The target is a NIF system FeS cluster assembly NifU N-terminal domain-containing protein from Alphaproteobacteria.

Target sequence: MNDPLYQAEILELAKQGRSIGRLESPTVSARVDNPICGDRITVDLAITEDRITDVGAKVQGCALCQAAAAIIAIESIGTDVDQLTRVRDSVAAYLAGTTAEAALPWTRLANFAPVRDARSRHDCVLLPFKAAANAVATLETVNS

Starting antibody Fv, numbered sequentially along each chain: VH: QITLKESGPTLVKPTQTLTLTCTFSGFSLDIDSPGVSWIRQPPGKALEWLASIFAYDLADYNPSLKSRLTVTKDTSKNQVVLTMTNMDPVDTATYYCAREEKGNFDYWGQGTLVTVSS VL: DIQMTQSPSSLSTSVGDRVTITCRASQDISNDLAWYQQKPGKAPKLLIYDASNLDSGVASRFSGSGSGTDFTFTISSLQPEDVATYFCQQDYTNFYTFGQGTKLEIK

Co-folded model of the target and the binder:
Amino acid sequence: MNDPLYQAEILELAKQGRSIGRLESPTVSARVDNPICGDRITVDLAITEDRITDVGAKVQGCALCQAAAAIIAIESIGTDVDQLTRVRDSVAAYLAGTTAEAALPWTRLANFAPVRDARSRHDCVLLPFKAAANAVATLETVNS
Amino acid sequence: QITLKESGPTLVKPTQTLTLTCTFSGFSLDIDSPGVSWIRQPPGKALEWLASIFAYDLADYNPSLKSRLTVTKDTSKNQVVLTMTNMDPVDTATYYCAREEKGNFDYWGQGTLVTVSS
Amino acid sequence: DIQMTQSPSSLSTSVGDRVTITCRASQDISNDLAWYQQKPGKAPKLLIYDASNLDSGVASRFSGSGSGTDFTFTISSLQPEDVATYFCQQDYTNFYTFGQGTKLEIK
Repeated sequence: MNDPLYQAEILELAKQGRSIGRLESPTVSARVDNPICGDRITVDLAITEDRITDVGAKVQGCALCQAAAAIIAIESIGTDVDQLTRVRDSVAAYLAGTTAEAALPWTRLANFAPVRDARSRHDCVLLPFKAAANAVATLETVNS
Repeated sequence: QITLKESGPTLVKPTQTLTLTCTFSGFSLDIDSPGVSWIRQPPGKALEWLASIFAYDLADYNPSLKSRLTVTKDTSKNQVVLTMTNMDPVDTATYYCAREEKGNFDYWGQGTLVTVSS
Repeated sequence: DIQMTQSPSSLSTSVGDRVTITCRASQDISNDLAWYQQKPGKAPKLLIYDASNLDSGVASRFSGSGSGTDFTFTISSLQPEDVATYFCQQDYTNFYTFGQGTKLEIK
């Protein structure tokens, strides 16, 4: 049965998300849990001069969570660390229906369009973006 | 009650393909469910993880064996099937299936010894 | 590939003794380590996950500690039913690896 949330591109991204792997020596890391369903994501970032040079992840969650982690790993390399916080906020606004697809910073994020009508699944999609933003937030303490 | 049980041949000749079935109960491989994994143990040696399968046929494979392994599921029968091609005497081991929860194996089958010999 | 090295490879002690087994990872794996007990002829049983958390129904004499690369498994007072081989396992990556095992015997 074809579930509108789990179309082919999402499932292909989920495969990629499952195989990201952890970084051996990340600059920063963050782990975030969803206390309701027990999903867990850890995001590692390698950072040089405020630019993301590598991404690691361990995703213990649904296919949406896995796909979101893959998108972070694909799109964030070479970007400024501040973009991860902006991406998190953009995805939250997009899923809530307060911004249009054209406002998304990465076109792959549009694969979550079906999730907009599935409010109970918003947190699954957001979990990796929250972890990435949390990892960026710890950068200030590491650099102090 | 959560149970898993391995079934399949106990003797395989070199170069043949091994097919093992894991029949489980007490949980499902639907969306957000735990996974089912295959782990083997050569006599007197360490455990070696082979593969895991989750919802939507999402699967992970041991990179050193990936070209030889296929894992599939039949959720209507609560079964997972492992296929391993080109068997060799070094593949002689007890093969286990186990439930995987957040990277740990909390329920195991009893295991089945597979001998690869001429 | 993350290698897990256990020591000792075997251990013989008396009932009531404190038992300590170590596991070392070839790289930092945070607290992503589990311990299993395998009795002769049986499947492994999960005892400890996330380095220090006891699985449901596991006796309180078992404990784990450590993070990073060095981990310790302890039996506070050895019982006869604890004769087994003990394995550590990392889940830092999706490509799980196990230690070679420590065989525990009673004198």

Every structure and binding outcome described here is a computational prediction rather than a measurement.

## Mutant 1

Heavy Asp60Pro + light Tyr96Arg replaces an aspartate salt-bridged to target Arg18 and a tyrosine that grazes target Lys58. The pair is predicted to weaken binding, so the starting design remains the running best. No reliable binding geometry emerges. Proline cannot pair with arginine, a plausible cost, though either swap could be responsible.

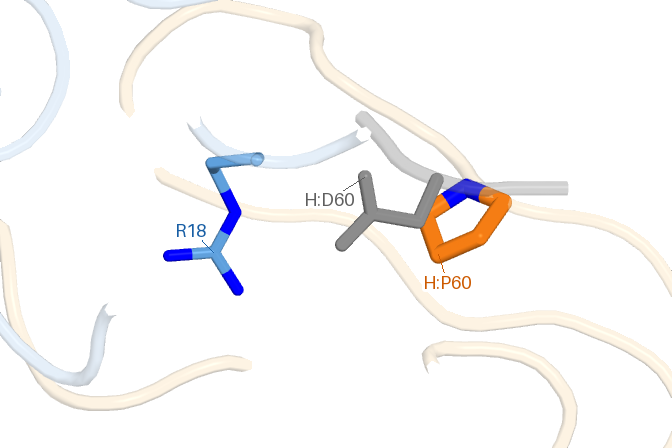
Heavy Asp60Pro beside target Arg18, with the old side chain gray, the new one orange and the target blue. Throughout, dashed lines are the polar contacts of just the one model drawn; the text goes by what most predictions agree on, which may be fewer bonds.

## Mutant 2

In light Asn31Asp + light Tyr92Ser, the old asparagine brushes target Arg31, while the tyrosine rests on target Arg22 and hydrogen-bonds to the target Leu23 backbone. Predicted affinity rises, and both swaps carry forward. Light Asp31 forms a salt bridge with target Arg31, whereas light Ser92 only skims target Arg22 and Lys58. The new charge pair may outweigh the lost ring contacts.

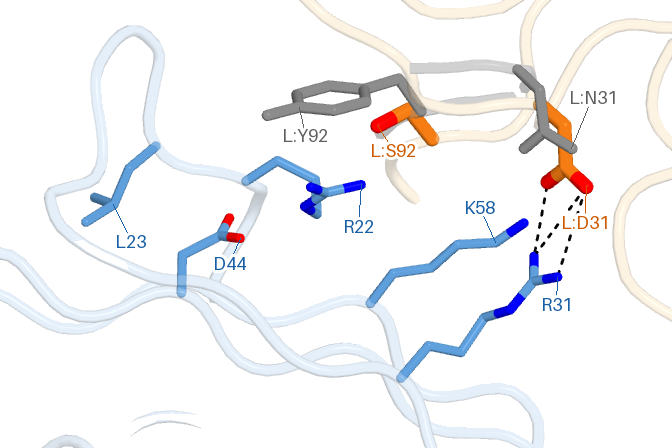
Light Asn31Asp + light Tyr92Ser with target Arg22, Leu23, Arg31 and Lys58.

## Mutant 3

Heavy Glu101Tyr changes a residue with no lasting target contact. The swap is predicted to stabilize the complex and joins the running best. The tyrosine finds no steady partner either, so direct contacts do not explain the result.

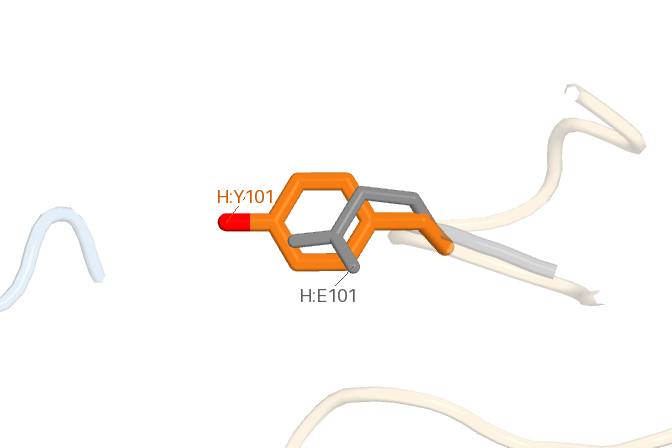
Heavy Glu101Tyr, with no target residue close enough to draw.

## Mutant 4

Heavy Lys102Arg + light Asp91Gly alters two polar contact sites. The lysine hydrogen-bonds to the target Gly38 backbone and, through its own backbone, to target Gln60. The aspartate holds target Lys58 by a salt bridge and a backbone hydrogen bond. Predicted affinity falls sharply, and the pair is dropped. The antibody cannot be placed with confidence, perhaps because glycine loosens its loop.

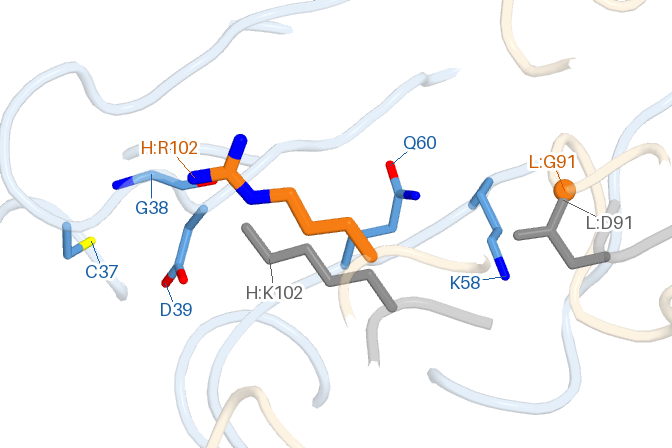
Heavy Lys102Arg + light Asp91Gly with target Gly38, Lys58 and Gln60.

## Mutant 5

Heavy Leu58Gln + light Asn94Glu replaces a leucine lying against target Ala14 and Arg18 and an asparagine hydrogen-bonded to that arginine's backbone. A large predicted loss leaves the running best unchanged. With no dependable model of the complex, lost hydrophobic packing and a disrupted hydrogen bond are both possible causes.

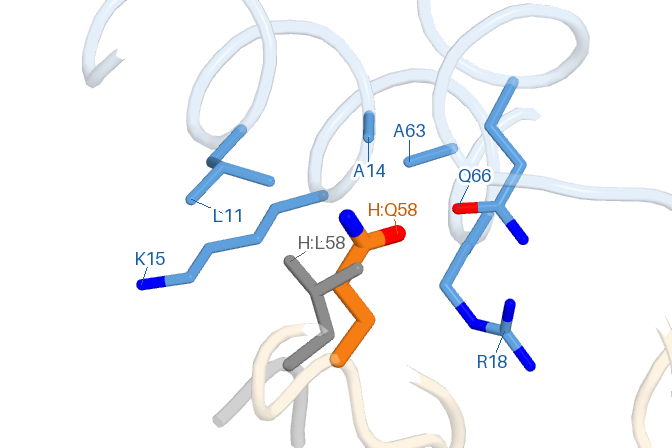
Heavy Leu58Gln near target Ala14, Lys15 and Arg18.

## Mutant 6

Heavy Leu58Val + light Ser92Asn changes the same leucine and the serine that skims target Arg22 and Lys58. Predicted affinity is lower, and neither swap is kept. Light Asn92 makes the same faint contacts, while heavy Val58 reaches target Arg18 but no longer Ala14, suggesting that valine is too short.

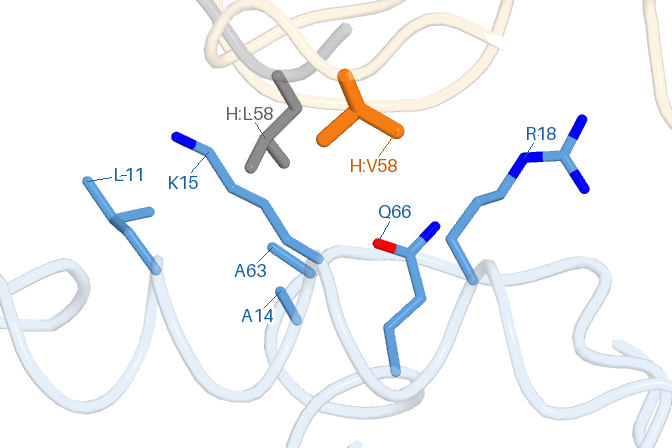
Heavy Leu58Val near target Ala14, Lys15 and Arg18.

## Mutant 7

Heavy Lys102Gly + light Phe95Leu replaces the lysine bonded to target Gly38 and Gln60, and a phenylalanine without a steady target partner. The pair is predicted to destabilize the complex greatly and is set aside. No convincing arrangement appears. Glycine gives up the lysine's reach, and either swap might reshape a loop.

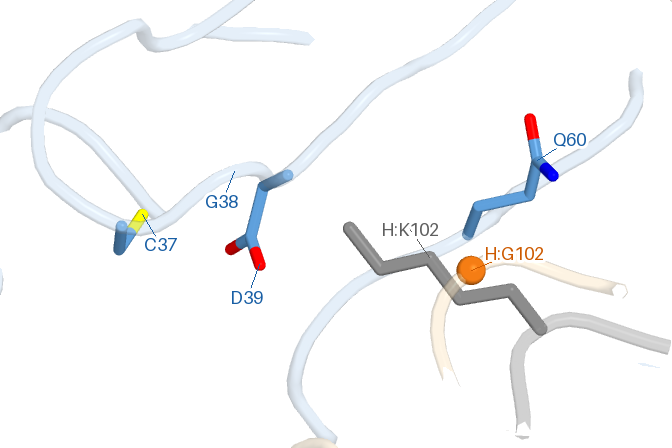
Heavy Lys102Gly near target Gly38 and Gln60.

## Mutant 8

Heavy Lys102Arg + light Asp91Gln revisits the contacts with target Gly38, Gln60 and Lys58. Predicted affinity is essentially unchanged, and the running best stands. Heavy Arg102 keeps both hydrogen bonds and adds packing, while light Gln91 keeps its backbone bond but loses the salt bridge. Mutant 4 differs only at light position 91, which points to glycine as its liability.

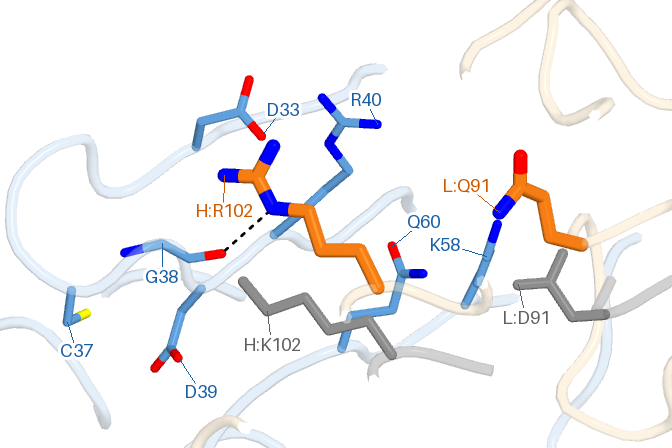
Heavy Lys102Arg + light Asp91Gln with target Gly38, Lys58 and Gln60.

## Mutant 9

Heavy Asp60Gly removes the carboxylate paired with target Arg18. Predicted affinity falls, so the aspartate stays. Glycine makes no lasting contact, and heavy Leu58 also loses touch with target Arg18. The salt bridge may help position that arginine for packing.

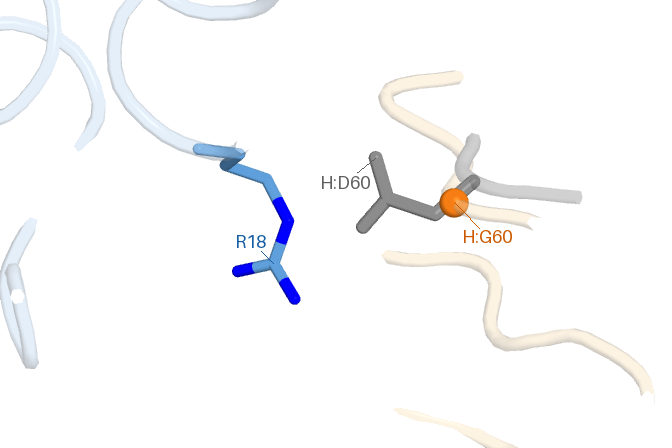
Heavy Asp60Gly beside target Arg18.

## Mutant 10

Heavy Asp32Leu + heavy Asp60Glu changes one aspartate that touches target Cys62 and pairs with target Arg121, and another that pairs with target Arg18. The mutant is predicted to weaken binding severely and is discarded. Its placement is uncertain. Leucine cannot form a salt bridge, and glutamate may carry its charge too far out.

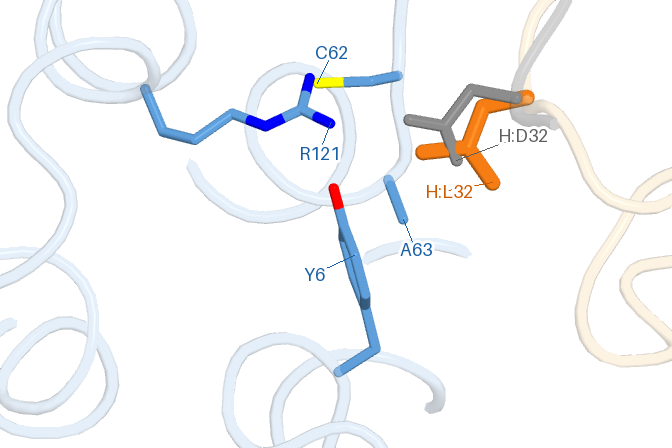
Heavy Asp32Leu with target Tyr6, Cys62, Ala63 and Arg121.

## Mutant 11

In heavy Ala59Trp + light Asn94Tyr, the old alanine grazes target Arg18 and the asparagine hydrogen-bonds to its backbone. Predicted affinity is far lower, and both originals remain. The chains settle into no trustworthy complex, possibly because large rings crowd this part of the target helix.

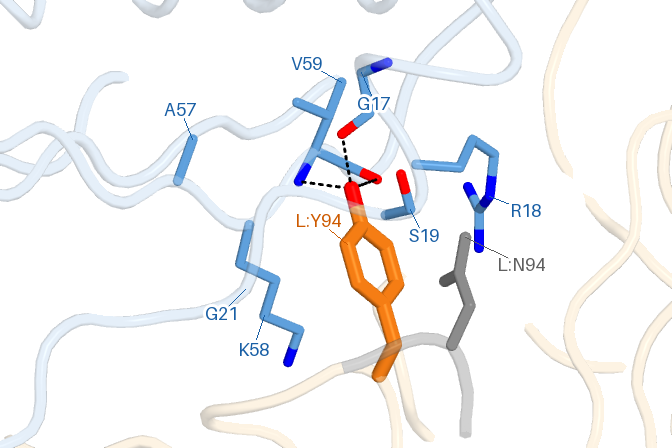
Light Asn94Tyr near target Arg18, Ser19 and Lys58.

## Mutant 12

Heavy Leu58Ile + light Asn94Asp again alters the packing against target Ala14 and Arg18 and the bond to that arginine's backbone. The predicted loss is large, and neither swap carries forward. No reliable geometry results, although both swaps preserve size. Aspartate lacks asparagine's amide hydrogen-bond donor, which may matter, as may isoleucine's different branching.

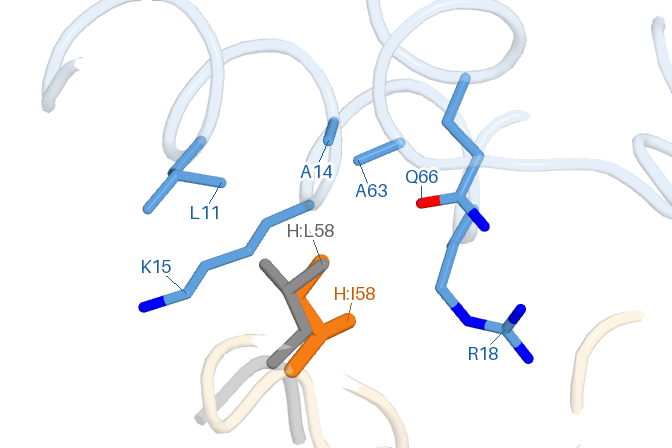
Heavy Leu58Ile near target Ala14, Lys15 and Arg18.

## Mutant 13

Heavy Gly35Ile + light Ser92Tyr replaces a glycine with no steady target contact and the serine skimming target Arg22 and Lys58. A predicted gain makes this the running best. The restored tyrosine regains target Arg22 and the Leu23 backbone, while heavy Ile35 brushes target Arg18. The antibody shifts, pairing heavy Glu100 with target Arg18 and drawing heavy Leu58 off target Ala14 and Arg18. The benefit may come from this rearrangement as a whole.

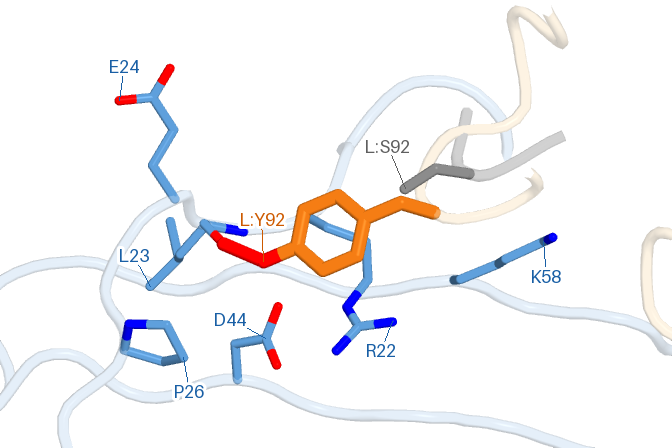
Light Ser92Tyr near target Arg22, Leu23 and Lys58.

## Mutant 14

Heavy Phe54Thr + light Tyr92Glu replaces two rings, the first against target Arg18 and Gln66, the second contacting target Arg22 and Leu23. Predicted affinity falls steeply, so the running best holds. Light Glu92 forms a salt bridge with target Arg22, but the antibody shifts and light Asp32 loses its own bridge there. Heavy Thr54 scarcely reaches target Arg18, whose bridge to heavy Glu100 also breaks. One new charge pair apparently cannot cover these losses.

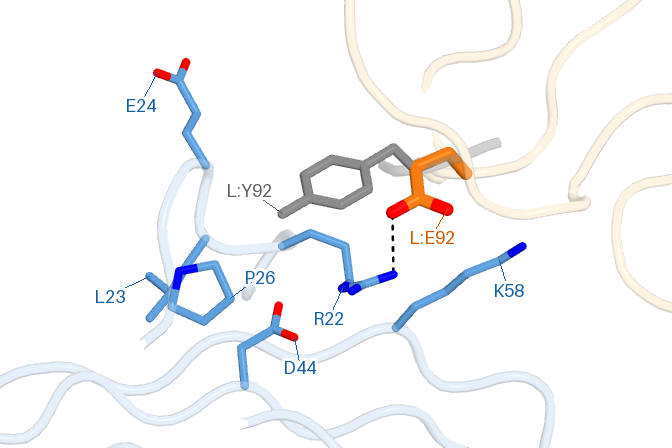
Light Tyr92Glu near target Arg22, Leu23 and Lys58.

## Mutant 15

Light Tyr92His changes only the tyrosine contacting target Arg22 and the Leu23 backbone. It is predicted to strengthen binding greatly and becomes the running best. The histidine hydrogen-bonds to target Arg22 through its own backbone. Elsewhere, heavy Ile35, Leu58 and Lys102 gain packing against target Gln60, Ala14 and Asp33, respectively, although heavy Glu100 loses its bridge to target Arg18. The smaller ring may let the heavy chain seat more closely.

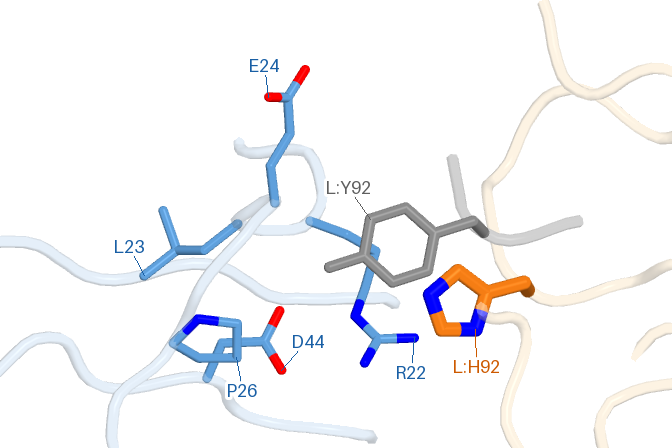
Light Tyr92His near target Arg22, Leu23 and Asp44.

## Mutant 16

Heavy Phe54Tyr adds a hydroxyl to the ring resting on target Arg18. Predicted affinity stays about level, and phenylalanine is retained. Tyrosine keeps the packing and adds a hydrogen bond to the arginine, which may merely replace a bond to water.

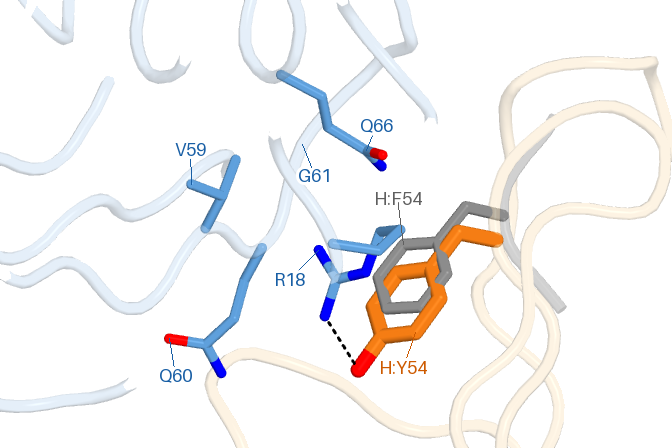
Heavy Phe54Tyr near target Arg18, Gln60 and Gln66.

## Mutant 17

Heavy Asp60Tyr + heavy Tyr101Asn replaces the charged partner of target Arg18 and a tyrosine that now lies against target Gly38. The pair is predicted to destabilize the complex markedly and is not kept. Heavy Tyr60 contacts target Lys15 and Arg18 and hydrogen-bonds to target Gln66 and the Ala14 backbone, while heavy Asn101 has no steady partner. The new contacts probably fail to repay the loss of the aspartate's charge and the ring's packing.

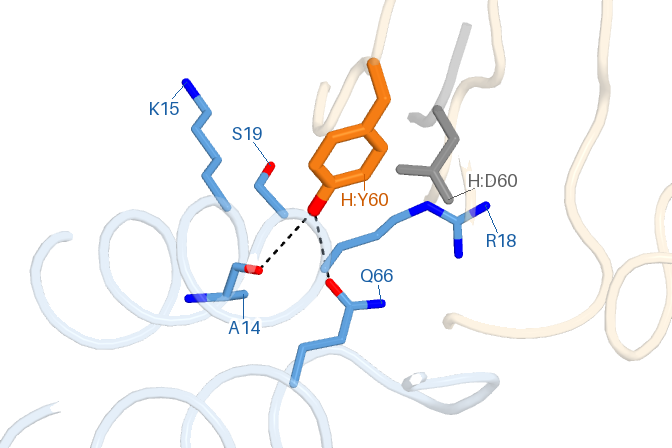
Heavy Asp60Tyr with target Ala14, Lys15, Arg18 and Gln66.

## The resulting design

Mutant 15 is the overall best, with far higher predicted affinity than the starting antibody. It carries heavy Gly35Ile + heavy Glu101Tyr + light Asn31Asp + light Tyr92His.

Final sequence: VH: QITLKESGPTLVKPTQTLTLTCTFSGFSLDIDSPIVSWIRQPPGKALEWLASIFAYDLADYNPSLKSRLTVTKDTSKNQVVLTMTNMDPVDTATYYCAREYKGNFDYWGQGTLVTVSS VL: DIQMTQSPSSLSTSVGDRVTITCRASQDISDDLAWYQQKPGKAPKLLIYDASNLDSGVASRFSGSGSGTDFTFTISSLQPEDVATYFCQQDHTNFYTFGQGTKLEIK

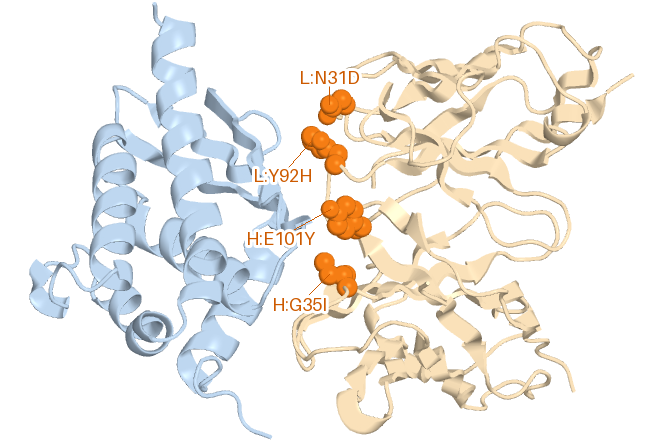
The final complex, with the target pale blue, the antibody pale orange and side chains that differ from the start as orange spheres.

The predictions favor aspartates facing the target's arginines: heavy Asp60 at Arg18, heavy Asp32 at Arg121, light Asp31 and Asp32 at Arg31, and light Asp50 at Arg40. Aromatic and hydrophobic side chains cover the target's helical surface, with heavy Phe54 (or tyrosine) on Arg18, heavy Tyr56 on Leu11, and heavy Leu58 on Ala14, Lys15 and Ala63.

Along the target's strands, the models favor a long basic residue at heavy 102 beside Asp33 and Gly38, supported by heavy Tyr101 on Gly38 and heavy Ile35 on Gln60. Light Tyr96 and the backbone of light 91 hold target Lys58. Histidine is preferred at light 92.

The predictions argue against glycine at heavy 60 or light 91. On the less direct evidence of paired swaps, they also discourage replacing heavy Asp32, heavy Leu58 or light Asn94, and shrinking heavy Phe54 or Lys102.